# An antibody Fv against a DUF2383 domain-containing protein

The target, a DUF2383 domain-containing protein: MDKNEALIQEVYKNTKMGGDSIIDLIDRANDPKFRSEMTSELESYRRFSEEASRRLQERGLKPTELTATAKMGAKLGMAFNTLLDTTTSHLAELMINGATMGIIDLEKKLNDGTYSCDAKNLAEDVLKFEKSTVERLGEFL

The starting Fv, with VH and VL each numbered sequentially: VH: QVQLVQSGAEVKKPGASVKVSCKASGYTFTRRSIHWVRQAPGQGLEYMGWIDPNRDETNYAQKFQGRVTMTRDTSISTVYMEVRRLRSDDTAVYYCATTSTLNLVWGQGTLVTVSS VL: DIVMTQSPSSLSASVGDRVTITCRASQNIREYVHWYQHEPGKAPKLLIYAAFILTGGVTSRFSGSGSGTDFTLTISTLQPEDFATYYCLQTVGQINTFGGGTKVDIK

This is the structural model for those sequences.
Amino acid sequence: MDKNEALIQEVYKNTKMGGDSIIDLIDRANDPKFRSEMTSELESYRRFSEEASRRLQERGLKPTELTATAKMGAKLGMAFNTLLDTTTSHLAELMINGATMGIIDLEKKLNDGTYSCDAKNLAEDVLKFEKSTVERLGEFL
Amino acid sequence: QVQLVQSGAEVKKPGASVKVSCKASGYTFTRRSIHWVRQAPGQGLEYMGWIDPNRDETNYAQKFQGRVTMTRDTSISTVYMEVRRLRSDDTAVYYCATTSTLNLVWGQGTLVTVSS
Amino acid sequence: DIVMTQSPSSLSASVGDRVTITCRASQNIREYVHWYQHEPGKAPKLLIYAAFILTGGVTSRFSGSGSGTDFTLTISTLQPEDFATYYCLQTVGQINTFGGGTKVDIK
């Protein structure tokens, strides 16, 4: 697999996982301002994953779906972390942790190789979005 | 050790109010929510609602909406749960709880008896 | 609020029996159901979370299944320490709700 295609696949997985995590949490959010932030972030994650998917399809590729093990692990983590505590502060903490993991994964991928401007710019746009998400969520802690 | 200590038993008449306290220790009070659960004699556990002491955010089960108020005093790491317009079917042991590890840490319980 | 209808409300069983307890949610709660064991005088103990995941340190005699609205807790071979009251709990809504409980008695 081309390194650029691998980076675009990583962007897809990262942003798809982010969006799916918000879908799992949004029904538990009580605060209207926090729900509005969650909705805005979900829309942004969807736009990024759709863009990544489109670029893969233009290259004759399909987005790599998360493995059954990875999907199960994410569901388990979410269910465990929300056993009783679905307060705004706790949900914000979960979202910050998820965004931070996404930042780390993308930074490691970008540092692991040299990429075309197009692929790198997409990944860096996601990084900017995730970093700003961490900052905006801070007020809900 | 995470610990929740509740106020003592109370006897009330129908129509009165009761306010139960729950003092937390062994953790940073504002980092964990406090949940209220009651158990009527011979009945199962009934979830009442929660308070986030950091944001003073509350949420109540529909059955208790309008009759229950939860407040907190962060200076003494204490939450309060008040039930107004008591009825005989409000007779129960009332528990505060918080999370620790994979389970609940429970207060010792407060028996509230409502009798005419 | 999401209603959890738990059945049976009580049952009598012998050591060695297979025990099955069910909960039905009033709406789709995906896998966000958790099973607790409650012995008088003790804190409730989490057995199963996310419908089917065994909590660390819990014996494999306990298993859970289900998704959506219908969920089952199974005790494969009942032991003396398993006589207790069992509760399902949902954590999808903004307010958690317990099932009514199932008391498992000797005999």

All structures and binding effects described here were computed, and only experiments could confirm them.

## VH R31Y and VL Y32F/Y49D

VH R31 grazed target E93, VL Y32 hydrogen-bonded to target R28 and lay against A79, and VL Y49 rested on target F80. Predicted binding was weaker than for the starting design. No reliable complex emerged, but removing a hydroxyl partner for R28 and placing a charge beside the nonpolar F80 were both plausible costs.

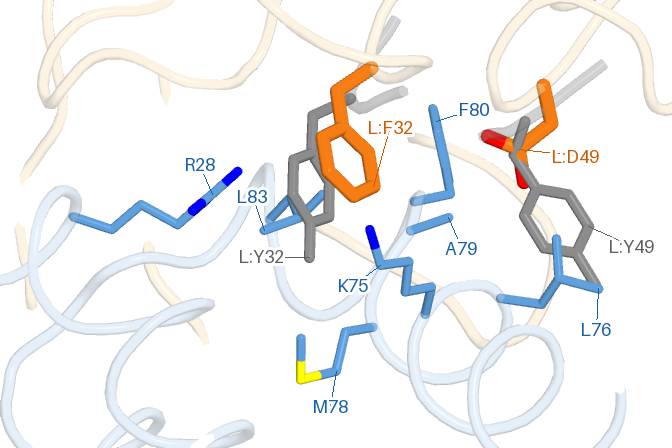
VL Y32F/Y49D near target R28, A79 and F80, with old side chains gray, new ones orange and target residues blue. Throughout, dashed lines are the polar contacts of just the one model drawn; the text counts only contacts that most of the models share.

## VH S33Q and VL R30K/T91G

VH S33 hydrogen-bonded to target D85, and VL R30 to the backbone of target D24. VL T91 bonded through its backbone to target R28 and packed against L83. The candidate scored below the starting design, and its placement was uncertain. Glutamine may have been too long for the serine's site, while glycine offered L83 no side chain.

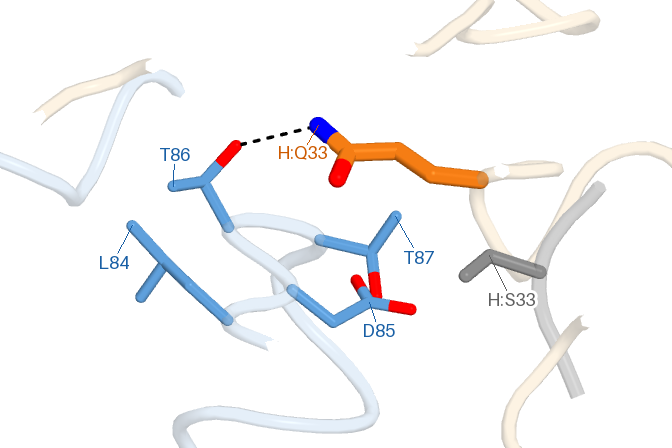
VH S33Q beside target L84, D85, T86 and T87.

## VL Y49W/Q94S

VL Y49 lay on target F80, while VL Q94 stretched along target R28, A29 and N30, bonding to the A29 backbone. The calculation favored this pair, which became the best design so far.

VL W49 spread across target M78, A79, F80 and L83. VL S94 made backbone hydrogen bonds with target D27 and T86, and VH W50 also gained a bond to T86. Broader nonpolar coverage or a closer approach of CDR-L3 could have accounted for the gain.

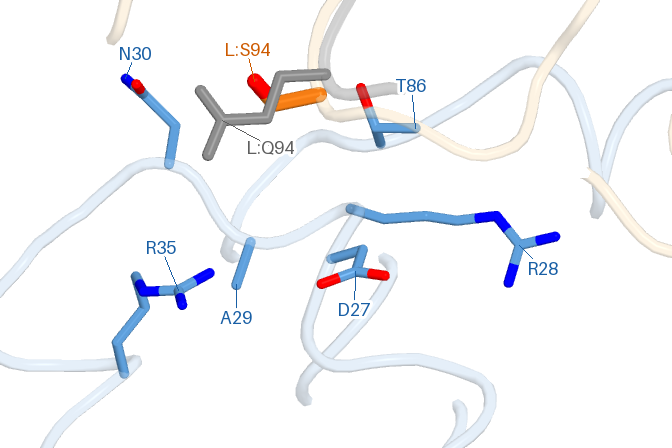
VL Q94S among target D27, R28, A29, N30 and T86.

## VH S33N/T58N/L104V and VL N96D

VH S33 bonded to target D85, VH T58 brushed target N30, and VH L104 packed against target F80 and L84. VL N96 bonded to the L84 backbone. The candidate was far inferior by the score and had no dependable binding mode. Valine may have been too short, and aspartate, unlike asparagine, could not ordinarily donate a hydrogen bond to a backbone carbonyl.

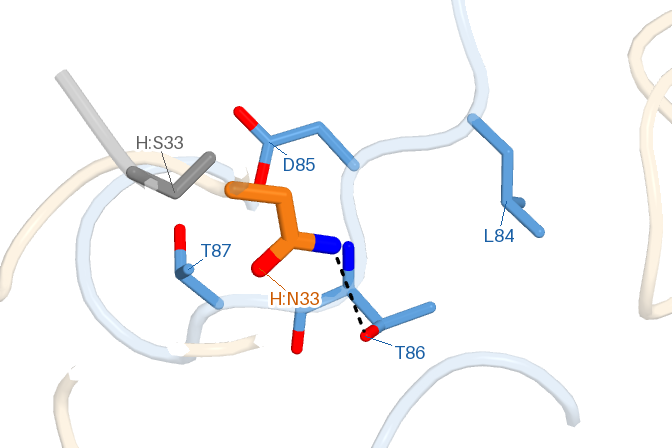
VH S33N next to target L84, D85 and T87.

## VH D52L/L104M and VL Y32F/N96V

VH D52 sat against target T87, and VH L104 against F80 and L84. VL Y32 packed on target R28 and L83, and VL N96 bonded to the L84 backbone. Predicted binding was much weaker. The changes stripped several polar groups from the interface, but without a trustworthy structure none could be singled out.

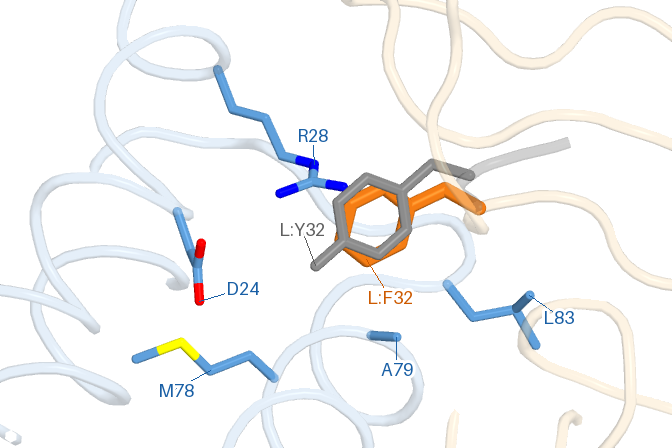
VL Y32F near target D24, R28 and L83.

## VL T91S/G93A

VL T91 hydrogen-bonded to target R28 and the L83 backbone and packed against L83 and L84. VL G93 only skimmed target D27, R28 and T86. The calculation strongly disfavored the pair. Moving a single methyl group's worth of bulk within CDR-L3 might have disturbed its shape, though no convincing complex was available to show this.

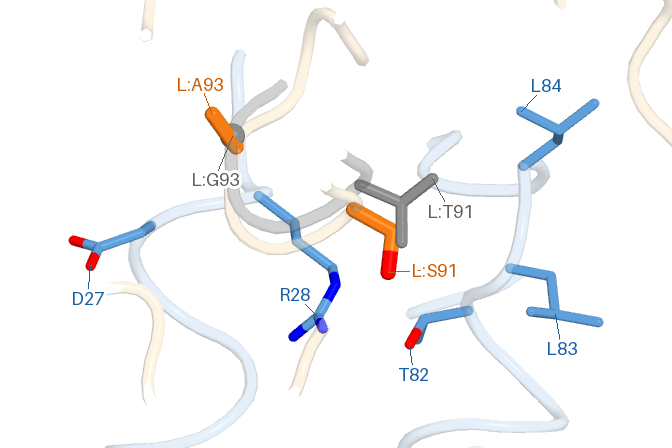
VL T91S/G93A facing target D27, R28, L83 and L84.

## VH T99A/L102D and VL W49Y/G93R

VH T99 packed against target N81, and VH L102 grazed F80. VL W49 covered target M78, A79, F80 and L83, while VL G93 lay loosely by D27, R28 and T86. This candidate scored above the best design so far and replaced it.

VH A99 kept the N81 contact, VH D102 and VL R93 remained peripheral, and the restored VL Y49 touched F80 and L83. VH T101 gained a backbone-to-backbone hydrogen bond with target F80, although VH S100 lost its bond to N81 and VH W50 its bond to T86. CDR-H3 may have settled more favorably. Evidently neither tryptophan at VL 49 nor glycine at VL 93 was essential.

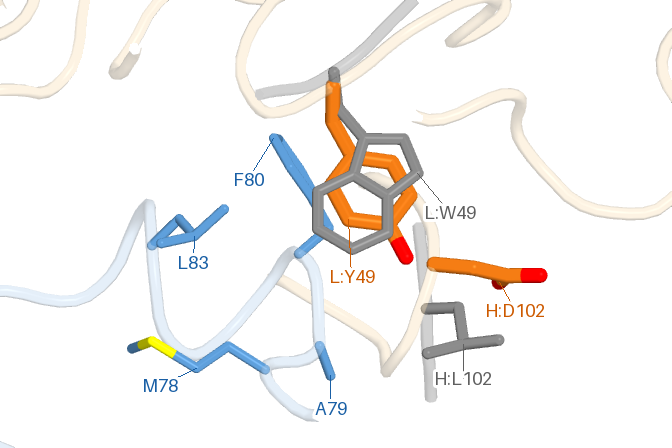
VL W49Y and VH L102D around target M78, A79, F80 and L83.

## VH L104Y and VL I53L

VH L104 contacted target F80 and L84, and VL I53 contacted target L76. The result was far inferior by the score. VL L53 still reached L76, but VH Y104 exchanged F80 for L83, while VH A99 lost target N81 and VH T101 lost its bond to F80. The bulky ring probably displaced CDR-H3, though it was not tested alone.

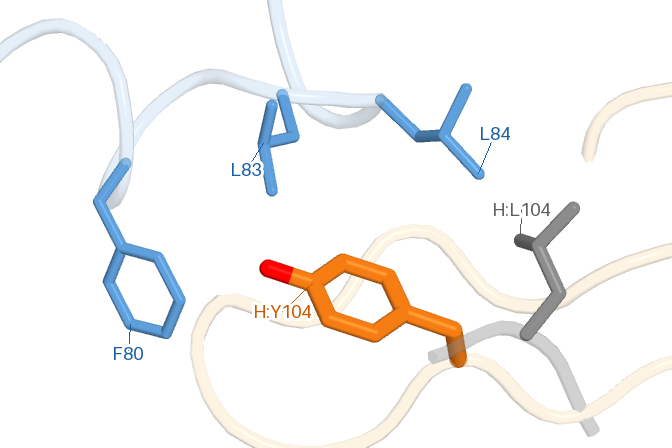
VH L104Y against target F80, L83 and L84.

## VH D52Y/S100T and VL Y32F/Y49F

VH D52 packed on target T87, and VH S100 lightly touched F80 and N81. VL Y32 lay against target R28 and L83, and VL Y49 against F80 and L83. The candidate scored well below the best design so far, with no credible docking arrangement. Crowding at T87 or loss of the VL tyrosine hydroxyls could have contributed.

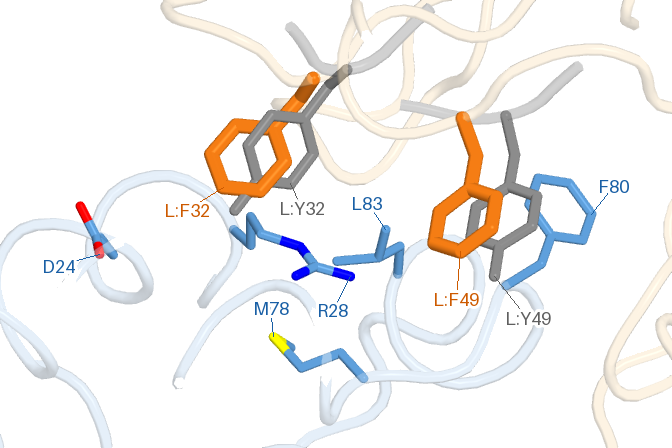
VL Y49F/Y32F near target R28, F80 and L83.

## VH N54G/L104M and VL N96F

VH N54 made marginal contact with target S89 and L141. VH L104 packed against target F80 and L84, and VL N96 now barely reached L84. Predicted binding was stronger, and these mutations were carried forward.

VH G54 had no lasting target contact. VL F96 packed against target L84 and T86, VH M104 and A99 also met L84, and VH H35 traded packing for a hydrogen bond to its backbone. A more complete nonpolar enclosure of this leucine was the likely benefit, although the mutations were not separated.

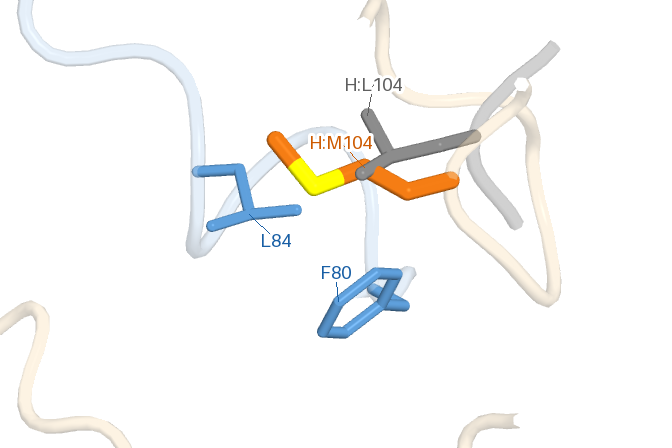
VH L104M beside target F80 and L84.

## VL T91S

VL T91 bonded to target R28 and the L83 backbone and packed against L84. With serine the score was essentially unchanged, so threonine stayed. VL S91 kept the hydrogen bonds but lost the packing, and the salt bridge from VL E31 to target K75 also disappeared. The methyl group seemed dispensable here, suggesting that the earlier T91S/G93A result reflected the alanine or the different surrounding sequence.

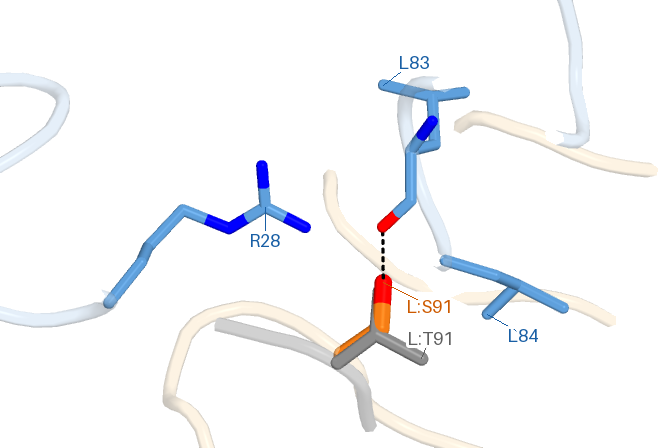
VL T91S with target R28, L83 and L84.

## VH R55W

VH R55 packed against target S89, F140 and L141 and hydrogen-bonded to the backbone of E139, F140 and L141. Tryptophan was heavily disfavored by the calculation. It still lay against F140 and L141 but bonded only to L141. Arginine's positive charge and multiple donors probably suited the exposed carbonyls at the target's C-terminus in a way that an indole could not.

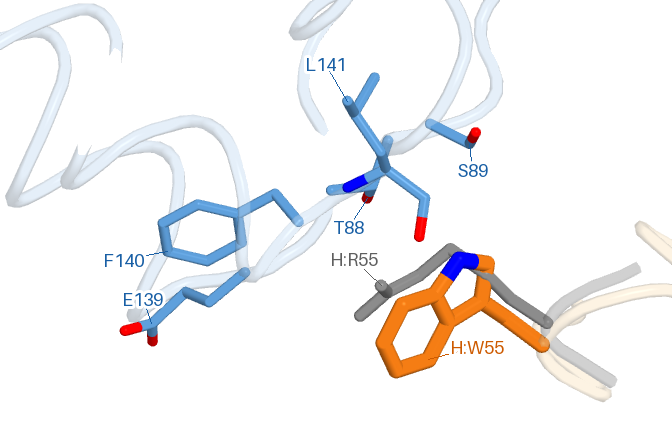
VH R55W by target S89, E139, F140 and L141.

## VH S100N and VL T91L

VH S100 skirted target F80 and N81, while VL T91 contacted target R28, L83 and L84. Predicted binding became far weaker, and the complex could not be modelled with confidence. Leucine lacked the hydroxyl shared by threonine and serine and may have crowded the site, though VH N100 could also have been responsible.

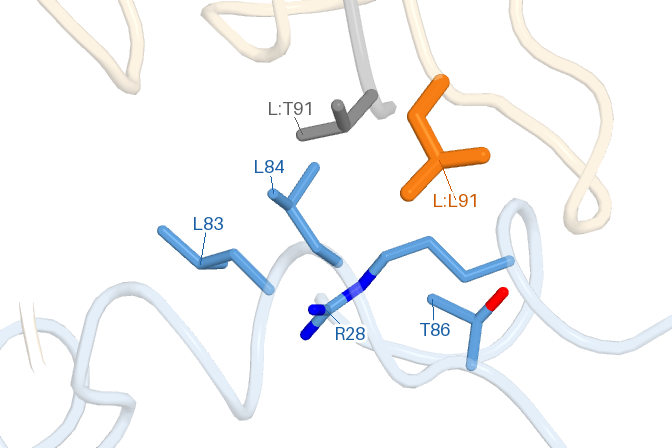
VL T91L amid target R28, L83, L84 and T86.

## VL V92G

VL V92 had only glancing contact with target D27 and R28. Glycine proved superior by the score and was retained. Its own contacts were just as slight, but VH N59 gained a hydrogen bond to target N30 and VL Y32 gained one to D24. VL R30 lost its bond to the D24 backbone, and VL S94 lost a bond to target T86. The effect appeared indirect, perhaps because glycine let CDR-L3 and its neighbors relax.

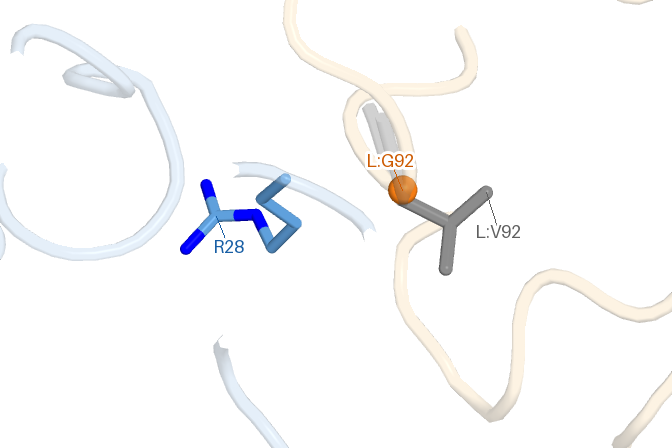
VL V92G near target R28.

## VH W50Q

VH W50 packed against target T87. With glutamine, the design scored far below the best design so far. VH Q50 hydrogen-bonded to target T86, but the T87 packing vanished, as did the bonds from VL Y32 to target D24 and VL T91 to R28. The broad ring had probably helped position the target across both chains, which a new polar contact could not replace.

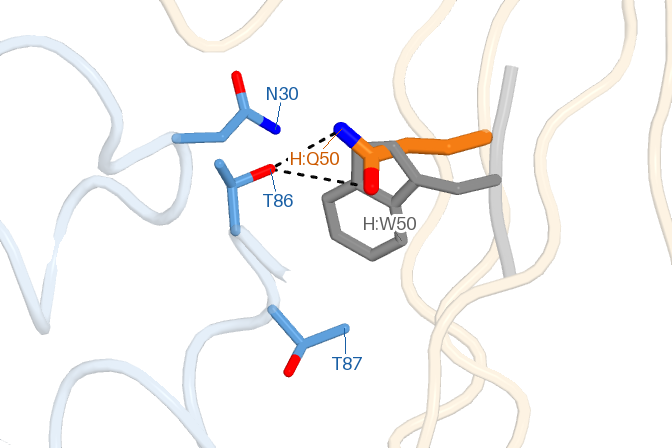
VH W50Q near target N30, T86 and T87.

## VH T101H and VL I53W/S94H/F96M

VH T101 bonded backbone-to-backbone with target F80, and VL I53 had no consistent contact. VL S94 touched target N30 and bonded to T86, while VL F96 packed against L84 and T86. The combination was strongly disfavored by the calculation.

VH H101 kept its bond, VL W53 grazed target M72, and VL H94 shifted toward D27 and R28. VL R93 gained a salt bridge with D27. However, both VL H94 and M96 lost T86, VH H35 lost its bond to L84, and VL T91 lost its bond to R28. Loosening around target L84 and T86 likely outweighed the additions.

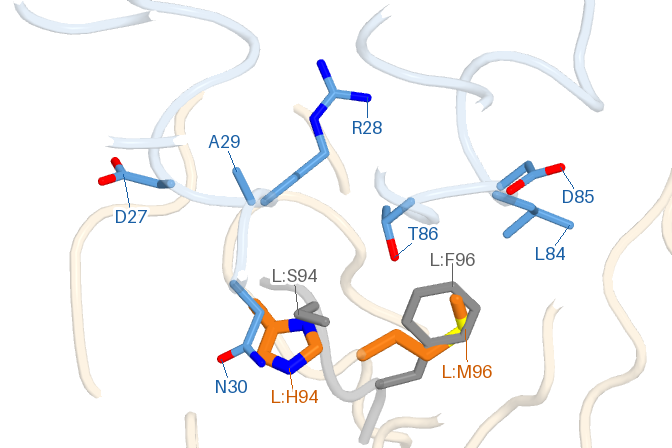
VL S94H/F96M near target D27, R28, N30, L84 and T86.

## The final design and the target's preferences

The best design overall carried VH N54G/T99A/L102D/L104M and VL V92G/G93R/Q94S/N96F. Its predicted binding was far stronger than at the start, and its interface was modelled with confidence.

Final sequence: VH: QVQLVQSGAEVKKPGASVKVSCKASGYTFTRRSIHWVRQAPGQGLEYMGWIDPGRDETNYAQKFQGRVTMTRDTSISTVYMEVRRLRSDDTAVYYCATASTDNMVWGQGTLVTVSS VL: DIVMTQSPSSLSASVGDRVTITCRASQNIREYVHWYQHEPGKAPKLLIYAAFILTGGVTSRFSGSGSGTDFTLTISTLQPEDFATYYCLQTGRSIFTFGGGTKVDIK

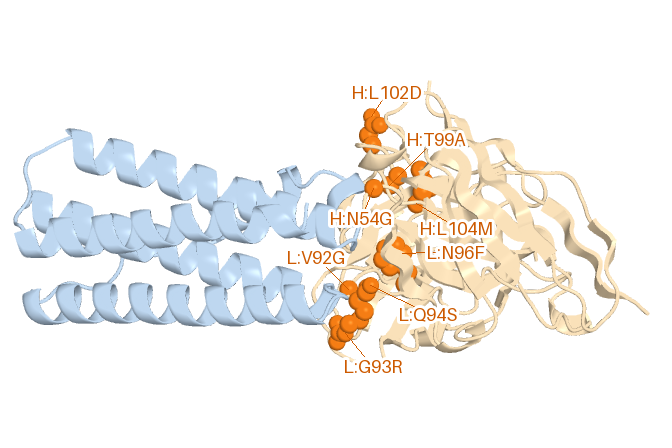
The final complex, with the target pale blue, the Fv pale orange and side chains that differ from the start as orange spheres.

The predictions favored nonpolar enclosure of target F80, L83 and L84. VL Y49 covered F80 and L83, while VH A99, VH M104 and VL F96 surrounded L84. Hydrogen bonds to the backbone of this stretch came from VH H35, VH T101 and VL 91, where a small hydroxyl side chain, threonine or serine, served.

Single mutations gave the clearest guidance. The calculation preferred arginine at VH 55 for the target's C-terminal backbone, tryptophan at VH 50 against target T87, and glycine at VL 92. The favored design also met target D24 with VL R30 and Y32, target T86 with a small serine at VL 94, and target T88 with VH E57.

The predictions argued against replacing VH R55 with an aromatic ring or VH W50 with a smaller polar side chain. More tentatively, because these changes came in groups, they disfavored added bulk at VH 33 and VL 91, tyrosine at VH 104, hydrophobic replacements of VH D52 and loss of the VL Y32 hydroxyl.